The target is a HEPN domain-containing protein.

Target sequence: MHKERTKENIYDVCIAEGSYLPLSEFDENQIRDMIKLAFKDLETAKKLIKISTKDSDDWNAIYKLHYDALHTIAEALVRIDKIKIKTHECLFAYLCQKHSELEFNWEFFETIRSKRNRSTYYGESISKEQWKNVELQMNLYIKTLKNALEMQFASSPSFANSP

Starting minibinder sequence: QADRAARNERRRREIREQLKRLAEDVLEDTDFDDDGDGQQGPRYQEQLRELGQQVGRMLDRALREIDQ

Computed backbone of the complex, before any changes:
Amino acid sequence: MHKERTKENIYDVCIAEGSYLPLSEFDENQIRDMIKLAFKDLETAKKLIKISTKDSDDWNAIYKLHYDALHTIAEALVRIDKIKIKTHECLFAYLCQKHSELEFNWEFFETIRSKRNRSTYYGESISKEQWKNVELQMNLYIKTLKNALEMQFASSPSFANSP
Amino acid sequence: QADRAARNERRRREIREQLKRLAEDVLEDTDFDDDGDGQQGPRYQEQLRELGQQVGRMLDRALREIDQ
Repeated sequence: MHKERTKENIYDVCIAEGSYLPLSEFDENQIRDMIKLAFKDLETAKKLIKISTKDSDDWNAIYKLHYDALHTIAEALVRIDKIKIKTHECLFAYLCQKHSELEFNWEFFETIRSKRNRSTYYGESISKEQWKNVELQMNLYIKTLKNALEMQFASSPSFANSP
Repeated sequence: QADRAARNERRRREIREQLKRLAEDVLEDTDFDDDGDGQQGPRYQEQLRELGQQVGRMLDRALREIDQ
């Protein structure tokens, strides 16, 4: 049995491993392009949802497209903090610890990461039922991250002068 | 002092509106209707309750930070 893994424990481990690398700056245009691509992938997933039957293998792709979008948008947010994060686990621990105002749940992040890894590395296909169990919370997290990014851009020096 | 109270009231209104839009966007993107096998209702009710609780916690935290 594994030792208990809390968000604080993992965050401290990630610091000790050097998984949080400071950056001197971030590229706002690159961040905008990352977000744009993530939402294009979500539109593709929505099209698949509309045409996929219960027993289709498409639900695995739908799940992964949402997971990848969530991860990409989270990565974009963390770059505004001027930090590069080496792993998905450390990224999620950072969000739970340093962006606690977003109210992200560590156990949920562990669930979706574990299921994605089993699909990717062990070929376990993700079913429609498994997708439906996480769909609402995945969408909540994606929209929460998008909203947080929009607030950061509204606060940037390029928006300092309001007409 | 009066300006601070007015700014805080505007910030409260903006946060409530922002979180309302967030919840609406989540519901719009989530497909609650499917094959109708009779087991979807309890699942959706639990998930909707959890959505409301999480958005509520985000709201309570943001409002507390304004009031400090």

Nothing here is measured in a laboratory: the structures and the effect of every swap are computed predictions.

## Variant 1

D25K/F32I/R61L has lower predicted affinity than the starting design, which remains the baseline. In the binder's helix 2, R61 forms a salt bridge with target E103, whereas the uncharged leucine only touches target E101. Binder K25, in helix 1, still lies against target K143, now pairing like charges, and loop position 32 makes only marginal contact before or after. Either charge change could explain the decline.

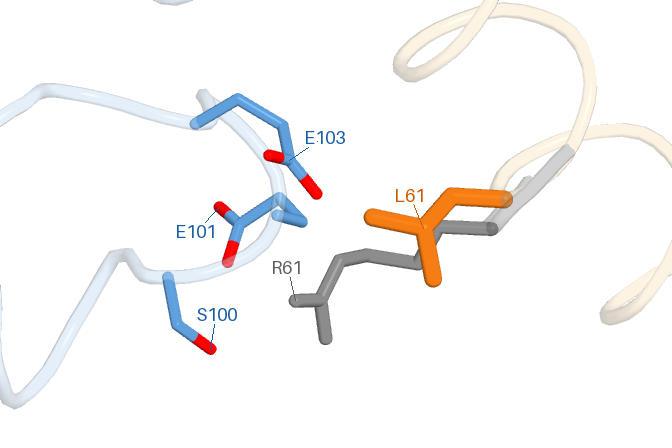
Binder swap R61L with target S100, E101 and E103, showing the old side chain in gray, the new one in orange and target residues in blue. These views use one predicted model apiece and draw its polar contacts as dashes; the text follows the consensus of the predictions, so the two can differ.

## Variant 2

D29S/Q47R is a poorer predicted binder than the baseline. In binder helix 1, serine at 29 keeps the backbone hydrogen bond to target N139 but cannot replace the aspartate's salt bridges to target K46 and K143. Binder R47, in helix 2, preserves the glutamine's contacts with target K132 and L136 and also reaches N133, making the lost carboxylate the likelier cause.

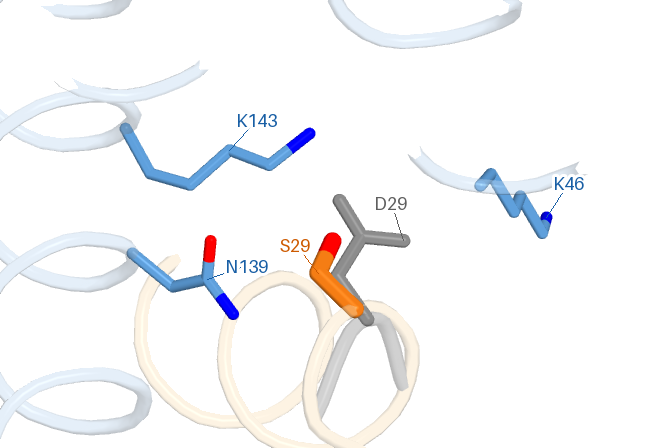
Binder swap D29S with target K46, N139 and K143.

## Variant 3

Q47E is predicted to be harmless but brings no gain, so the baseline keeps Q47. The binder's glutamate still rests on target L136 but, lacking an amide to act as donor, loses the hydrogen bond to the backbone of target K132. That bond appears to contribute little.

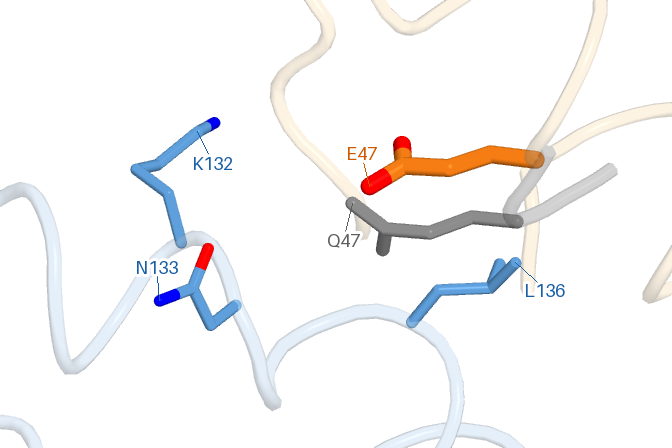
Binder swap Q47E with target K132, N133 and L136.

## Variant 4

D25P is strongly disfavored by the calculation. Binder D25 lies against target K143, while the proline variant cannot be reliably placed on the target. Proline has no backbone NH for helical hydrogen bonding, so it probably distorts helix 1 and displaces neighboring interface residues.

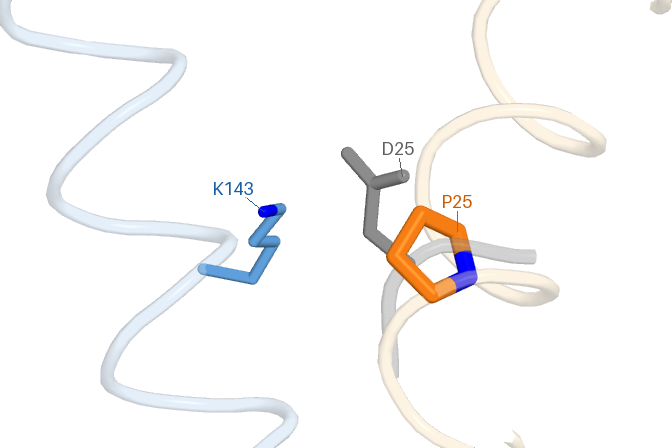
Binder swap D25P with target K143.

## Variant 5

With E17A/D34P/R61K, predicted affinity is lower. Binder K61 hydrogen-bonds to target S100 and touches E101, but in this model it lacks the arginine's salt bridge to target E103. Binder position 17, in helix 1, has no consistent target contact, and loop residue 34 gives up only glancing contacts with target K128 and K132. The missing salt bridge or a loop constrained by proline could be responsible.

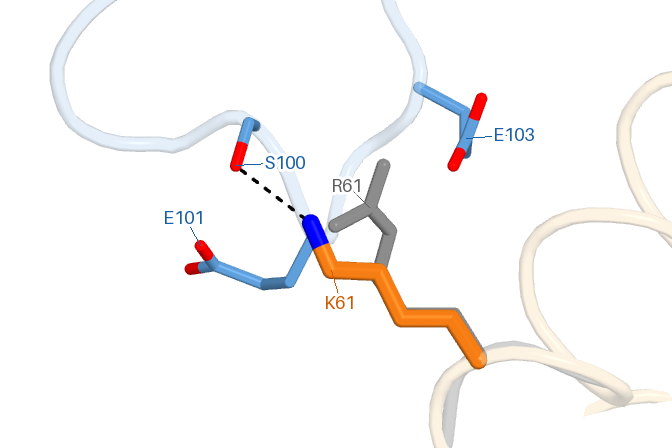
Binder swap R61K with target S100, E101 and E103.

## Variant 6

Q40R/Q54H is a better predicted binder and becomes the baseline. In binder helix 2, Q54 touches target E103 and L140 and hydrogen-bonds to the E103 backbone. Histidine bonds to the backbone of target L102 instead and extends the packing to target F104 and Y141. Its ring plausibly suits this aromatic patch while still offering a polar group to the backbone. Binder loop position 40 has no consistent contact in either form, so H54 is the likelier contributor, although it is not tested alone.

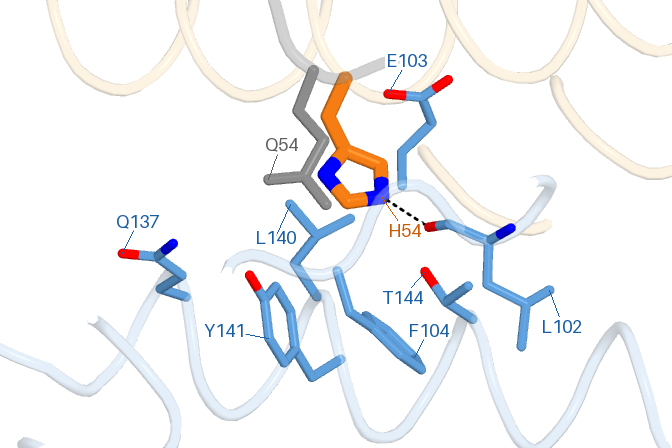
Binder swap Q54H with target L102, E103, F104, L140 and Y141.

## Variant 7

V26E/D29Y has far lower predicted affinity, and no dependable complex emerges. In the baseline, V26 of binder helix 1 sits against target N139, L140 and K143, while binder D29 pairs with target K46 and K143. Putting a charge beside the target leucine and replacing the lysines' partner with a bulky neutral ring may both be costly.

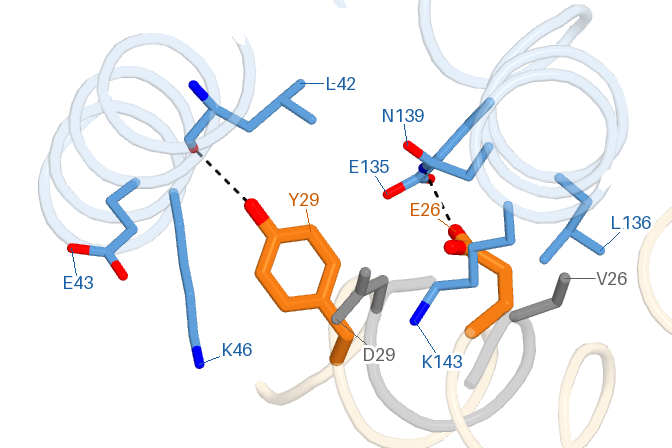
Binder swaps V26E/D29Y with target K46, L136, N139 and K143.

## Variant 8

L22R/V26F/T30Q is predicted to be very harmful, leaving the binder's placement uncertain. In the baseline, L22 of binder helix 1 meets target K143, T144 and N147, and binder loop residue T30 touches target E135 and L136 and hydrogen-bonds to N139. Along with V26, these residues line the same target helix. Enlarging them all probably crowds it, and the arginine may also repel target K143.

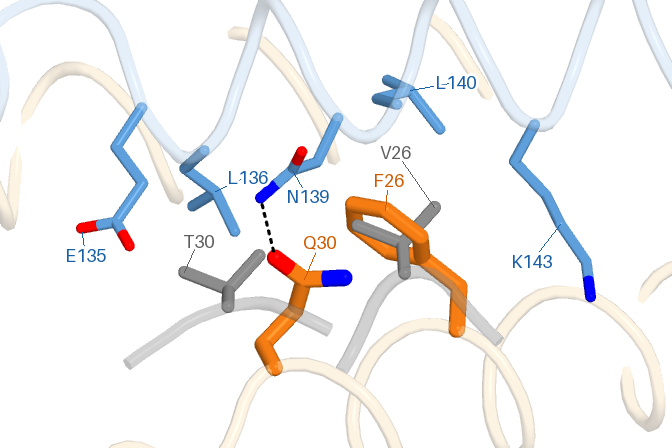
Binder swaps V26F/T30Q with target E135, L136, N139, L140 and K143.

## Variant 9

D31H is favored by the calculation and is carried forward. This binder loop position keeps its backbone hydrogen bonds to target K132 and E135, while the histidine adds a side-chain hydrogen bond to E135 and contact with target I49. As the only swap, it accounts for the gain, probably because a hydrogen-bond donor suits the neighboring glutamate better than another negative charge does.

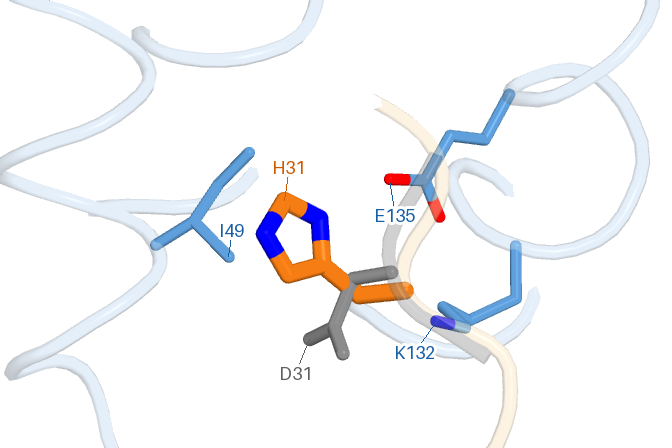
Binder swap D31H with target I49, K132 and E135.

## Variant 10

L22Y/V26S/F32E is a much poorer predicted binder. In the baseline, binder L22 touches target K143, while binder V26 and F32 both cover target L136, with the valine also reaching L140. Polar serine and charged glutamate seem ill suited to these leucines, and tyrosine adds bulk at 22, but the modelled complex is too uncertain to show new contacts.

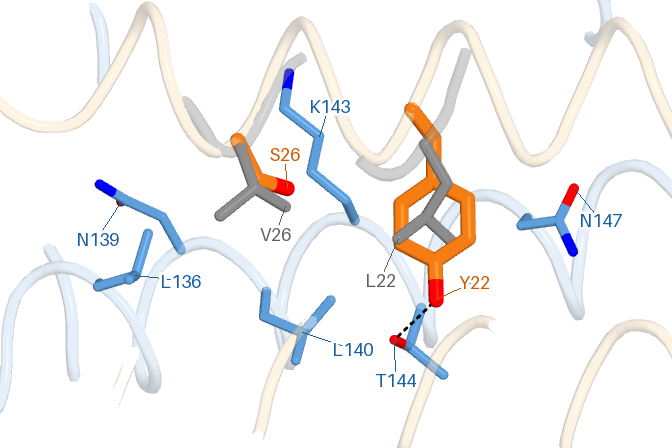
Binder swaps L22Y/V26S with target L136, L140, K143, T144 and N147.

## Variant 11

Predicted affinity is lower for H31D/G41S/H54Q, so the baseline retains its histidines. Binder D31 still touches target I49 but loses the side-chain hydrogen bond to E135, and binder Q54 no longer reaches target F104 or Y141. Binder loop position 41 makes no consistent contact either way. Restoring the starting residues at 31 and 54 likely explains the decline, though their shares cannot be separated.

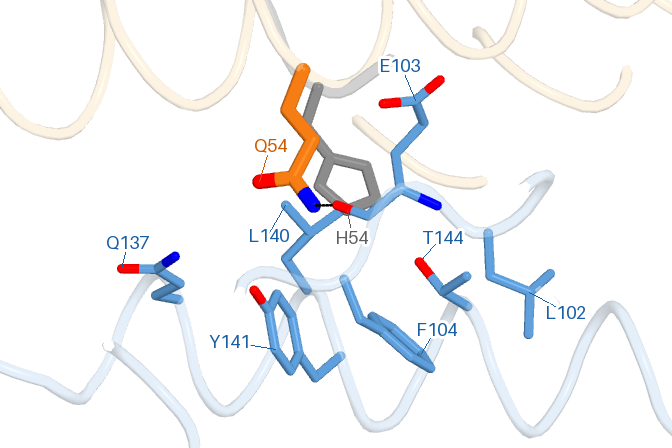
Binder swap H54Q with target L102, E103, F104, L140 and Y141.

## Variant 12

D29L/R57Q is heavily disfavored by the calculation. Binder L29 merely touches target N139, giving up the backbone hydrogen bond there and the salt bridges to target K46 and K143. In binder helix 2, Q57 stays against target E103 without the arginine's salt bridge. Both helices thus lose charge pairing, a likely reason for the large effect, and a new salt bridge from binder D37 to target K128 does not make up for it.

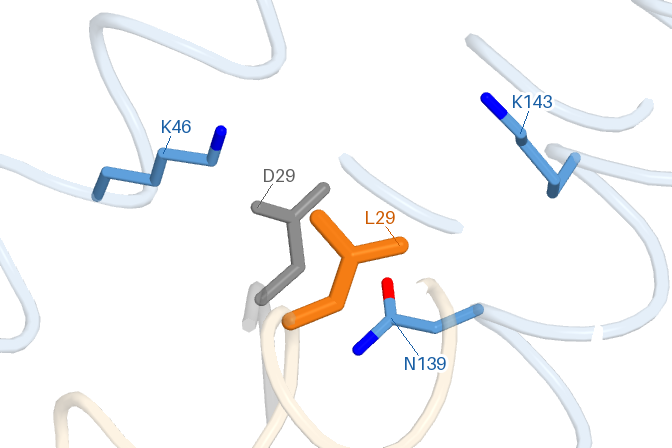
Binder swap D29L with target K46, N139 and K143.

## Variant 13

V26A leaves predicted affinity about the same, and the baseline keeps valine. The binder's alanine retains contact with target N139 and L140 but falls short of L136 and K143. Binder L27 and L51 now touch target L136, which may offset the loss and explain why a smaller nonpolar residue is tolerated.

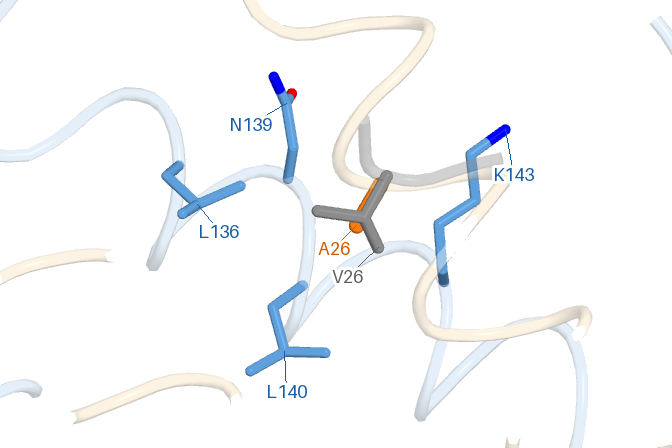
Binder swap V26A with target L136, N139, L140 and K143.

## Variant 14

L22F is predicted to be harmful. The binder's phenylalanine keeps the leucine's contact with target K143 and also reaches L140 and T144. However, binder H54 leaves target F104 and Y141 and gains a hydrogen bond to T144, while binder F32 loses target L136. The larger ring seems to win local contact at the expense of more useful packing elsewhere.

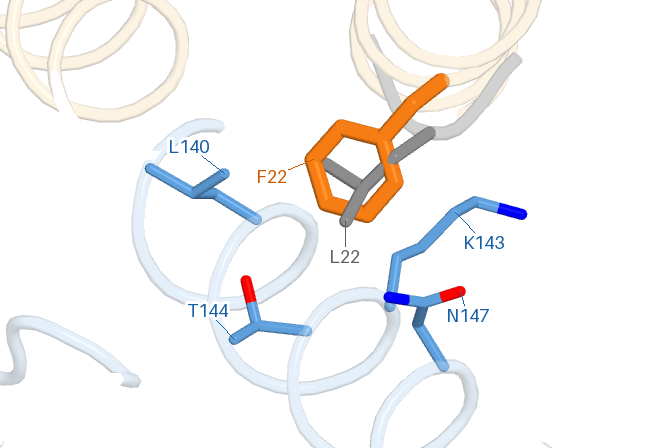
Binder swap L22F with target L140, K143, T144 and N147.

## Variant 15

For L22Y/E50Q/L51I, predicted affinity is far lower, with no trustworthy arrangement of the two chains. In the baseline's helix 2, binder E50 only grazes target Q137, while binder L51 rests on target L140. Tyrosine at binder position 22, beside target K143, may disturb the fit as phenylalanine seems to, and the beta-branched isoleucine may pack differently from leucine. Their separate effects are unknown.

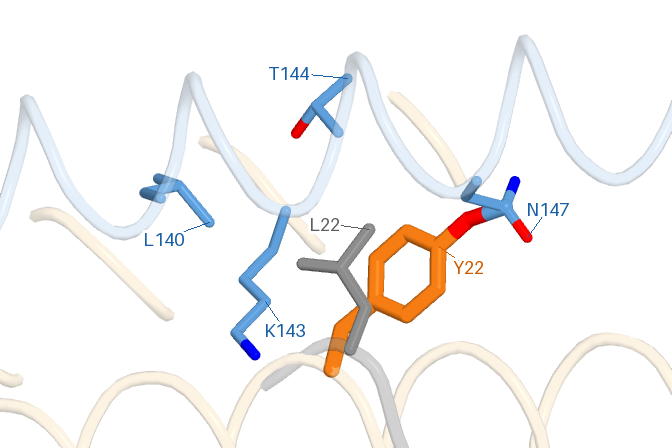
Binder swap L22Y with target L140, K143, T144 and N147.

## Variant 16

L22H/V26L/D34K is a far poorer predicted binder, and its position on the target is unresolved. Binder L22 and V26 both adjoin target K143 in the baseline, whereas binder D34 has no consistent contact. A ring at 22 and a longer side chain at 26 could overfill this region, although an effect of the reversed loop charge cannot be excluded.

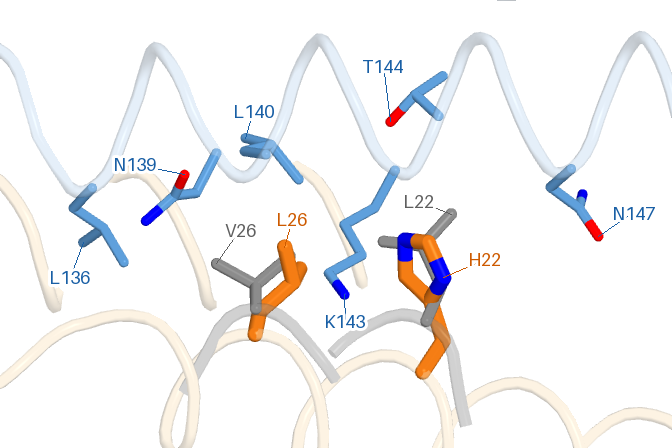
Binder swaps L22H/V26L with target L136, N139, L140, K143, T144 and N147.

## Variant 17

L22Q/T30S is disfavored by the calculation. Binder Q22 stays against target K143 and adds hydrogen bonds to T144 and N147, while binder S30 keeps its bond to target N139 but loses L136. Nearby, binder D29 loses its links to target N139 and K143, with binder D25 now pairing with that lysine, and binder H31 loses its side-chain bond to target E135. The new polar contacts apparently do not repay this loosening around the start of the loop.

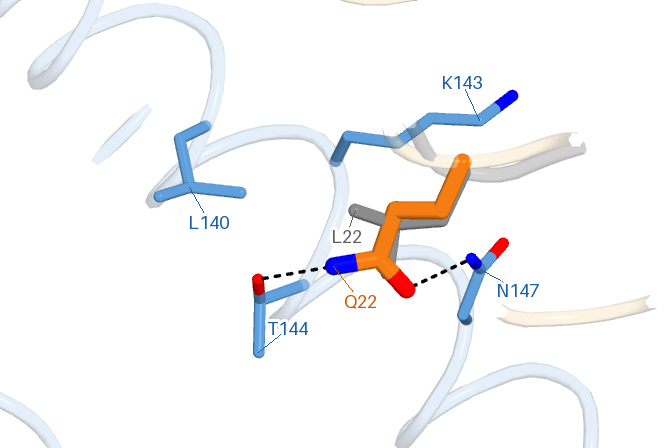
Binder swap L22Q with target L140, K143, T144 and N147.

## Variant 18

D25E/Q39P/R61K has higher predicted affinity and becomes the baseline. Where binder D25 only touches target K143, the longer glutamate forms salt bridges with target K143 and K146. Binder K61 hydrogen-bonds to the backbone of target S100 and, unlike in variant 5, keeps the salt bridge to E103. Binder loop position 39 has no consistent contact before or after, while binder L48 and L51 gain contact with target L136. The glutamate's reach is a plausible explanation, but no swap is isolated.

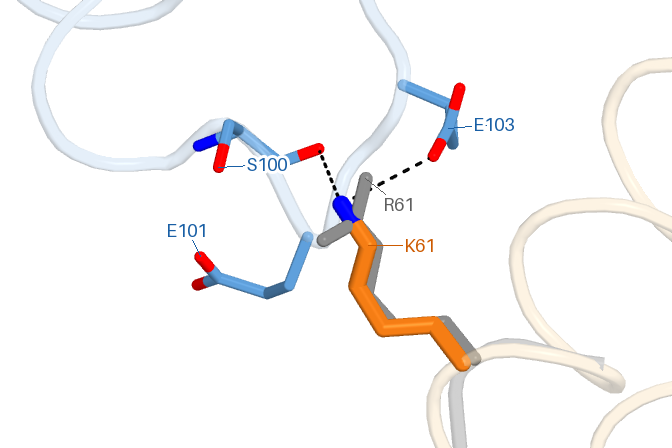
Binder swap R61K with target S100, E101 and E103.

## What the predictions favor

The best design overall is variant 18, a far better predicted binder than the start, with a confidently modelled interface. It carries D25E/D31H/Q39P/Q40R/Q54H/R61K.

Final sequence: QADRAARNERRRREIREQLKRLAEEVLEDTHFDDDGDGPRGPRYQEQLRELGQHVGRMLDKALREIDQ

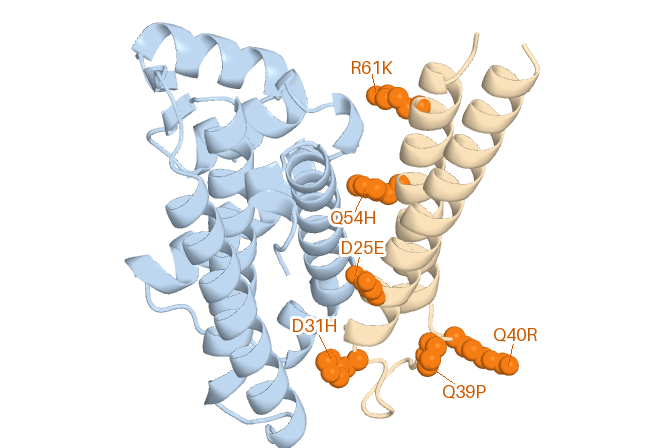
The whole final complex, with the target in pale blue, the binder in pale orange and side chains that differ from the start as orange spheres.

The predictions favor a compact nonpolar center flanked by complementary charges. Binder V26, F32, L48 and L51 cover the patch formed by target L136 and L140, with binder L22 alongside on target K143 and N147. Position 26 accepts valine or alanine. Leucine is preferred at 22, where every replacement fares worse, though only phenylalanine is tested alone.

Around this center, the calculation favors acidic residues in binder helix 1, with E25 and D29 facing target K46, K143 and K146. In helix 2 it favors basic residues at binder positions 57 and 61 that pair with target E103. Histidine suits binder position 31, where it hydrogen-bonds to target E135, and apparently position 54, where it combines backbone hydrogen bonding with packing against target F104 and Y141. Binder T30 offers a similar mix of polar and nonpolar contact to target N139 and L136.

The predictions argue against proline at binder position 25, a bulky ring at 22 and, on the evidence of combined swaps, larger or polar residues at 26 and loss of charge at 29, 57 or 61. Extra contacts at one position tend to be disfavored when they displace the packing and salt bridges already in place.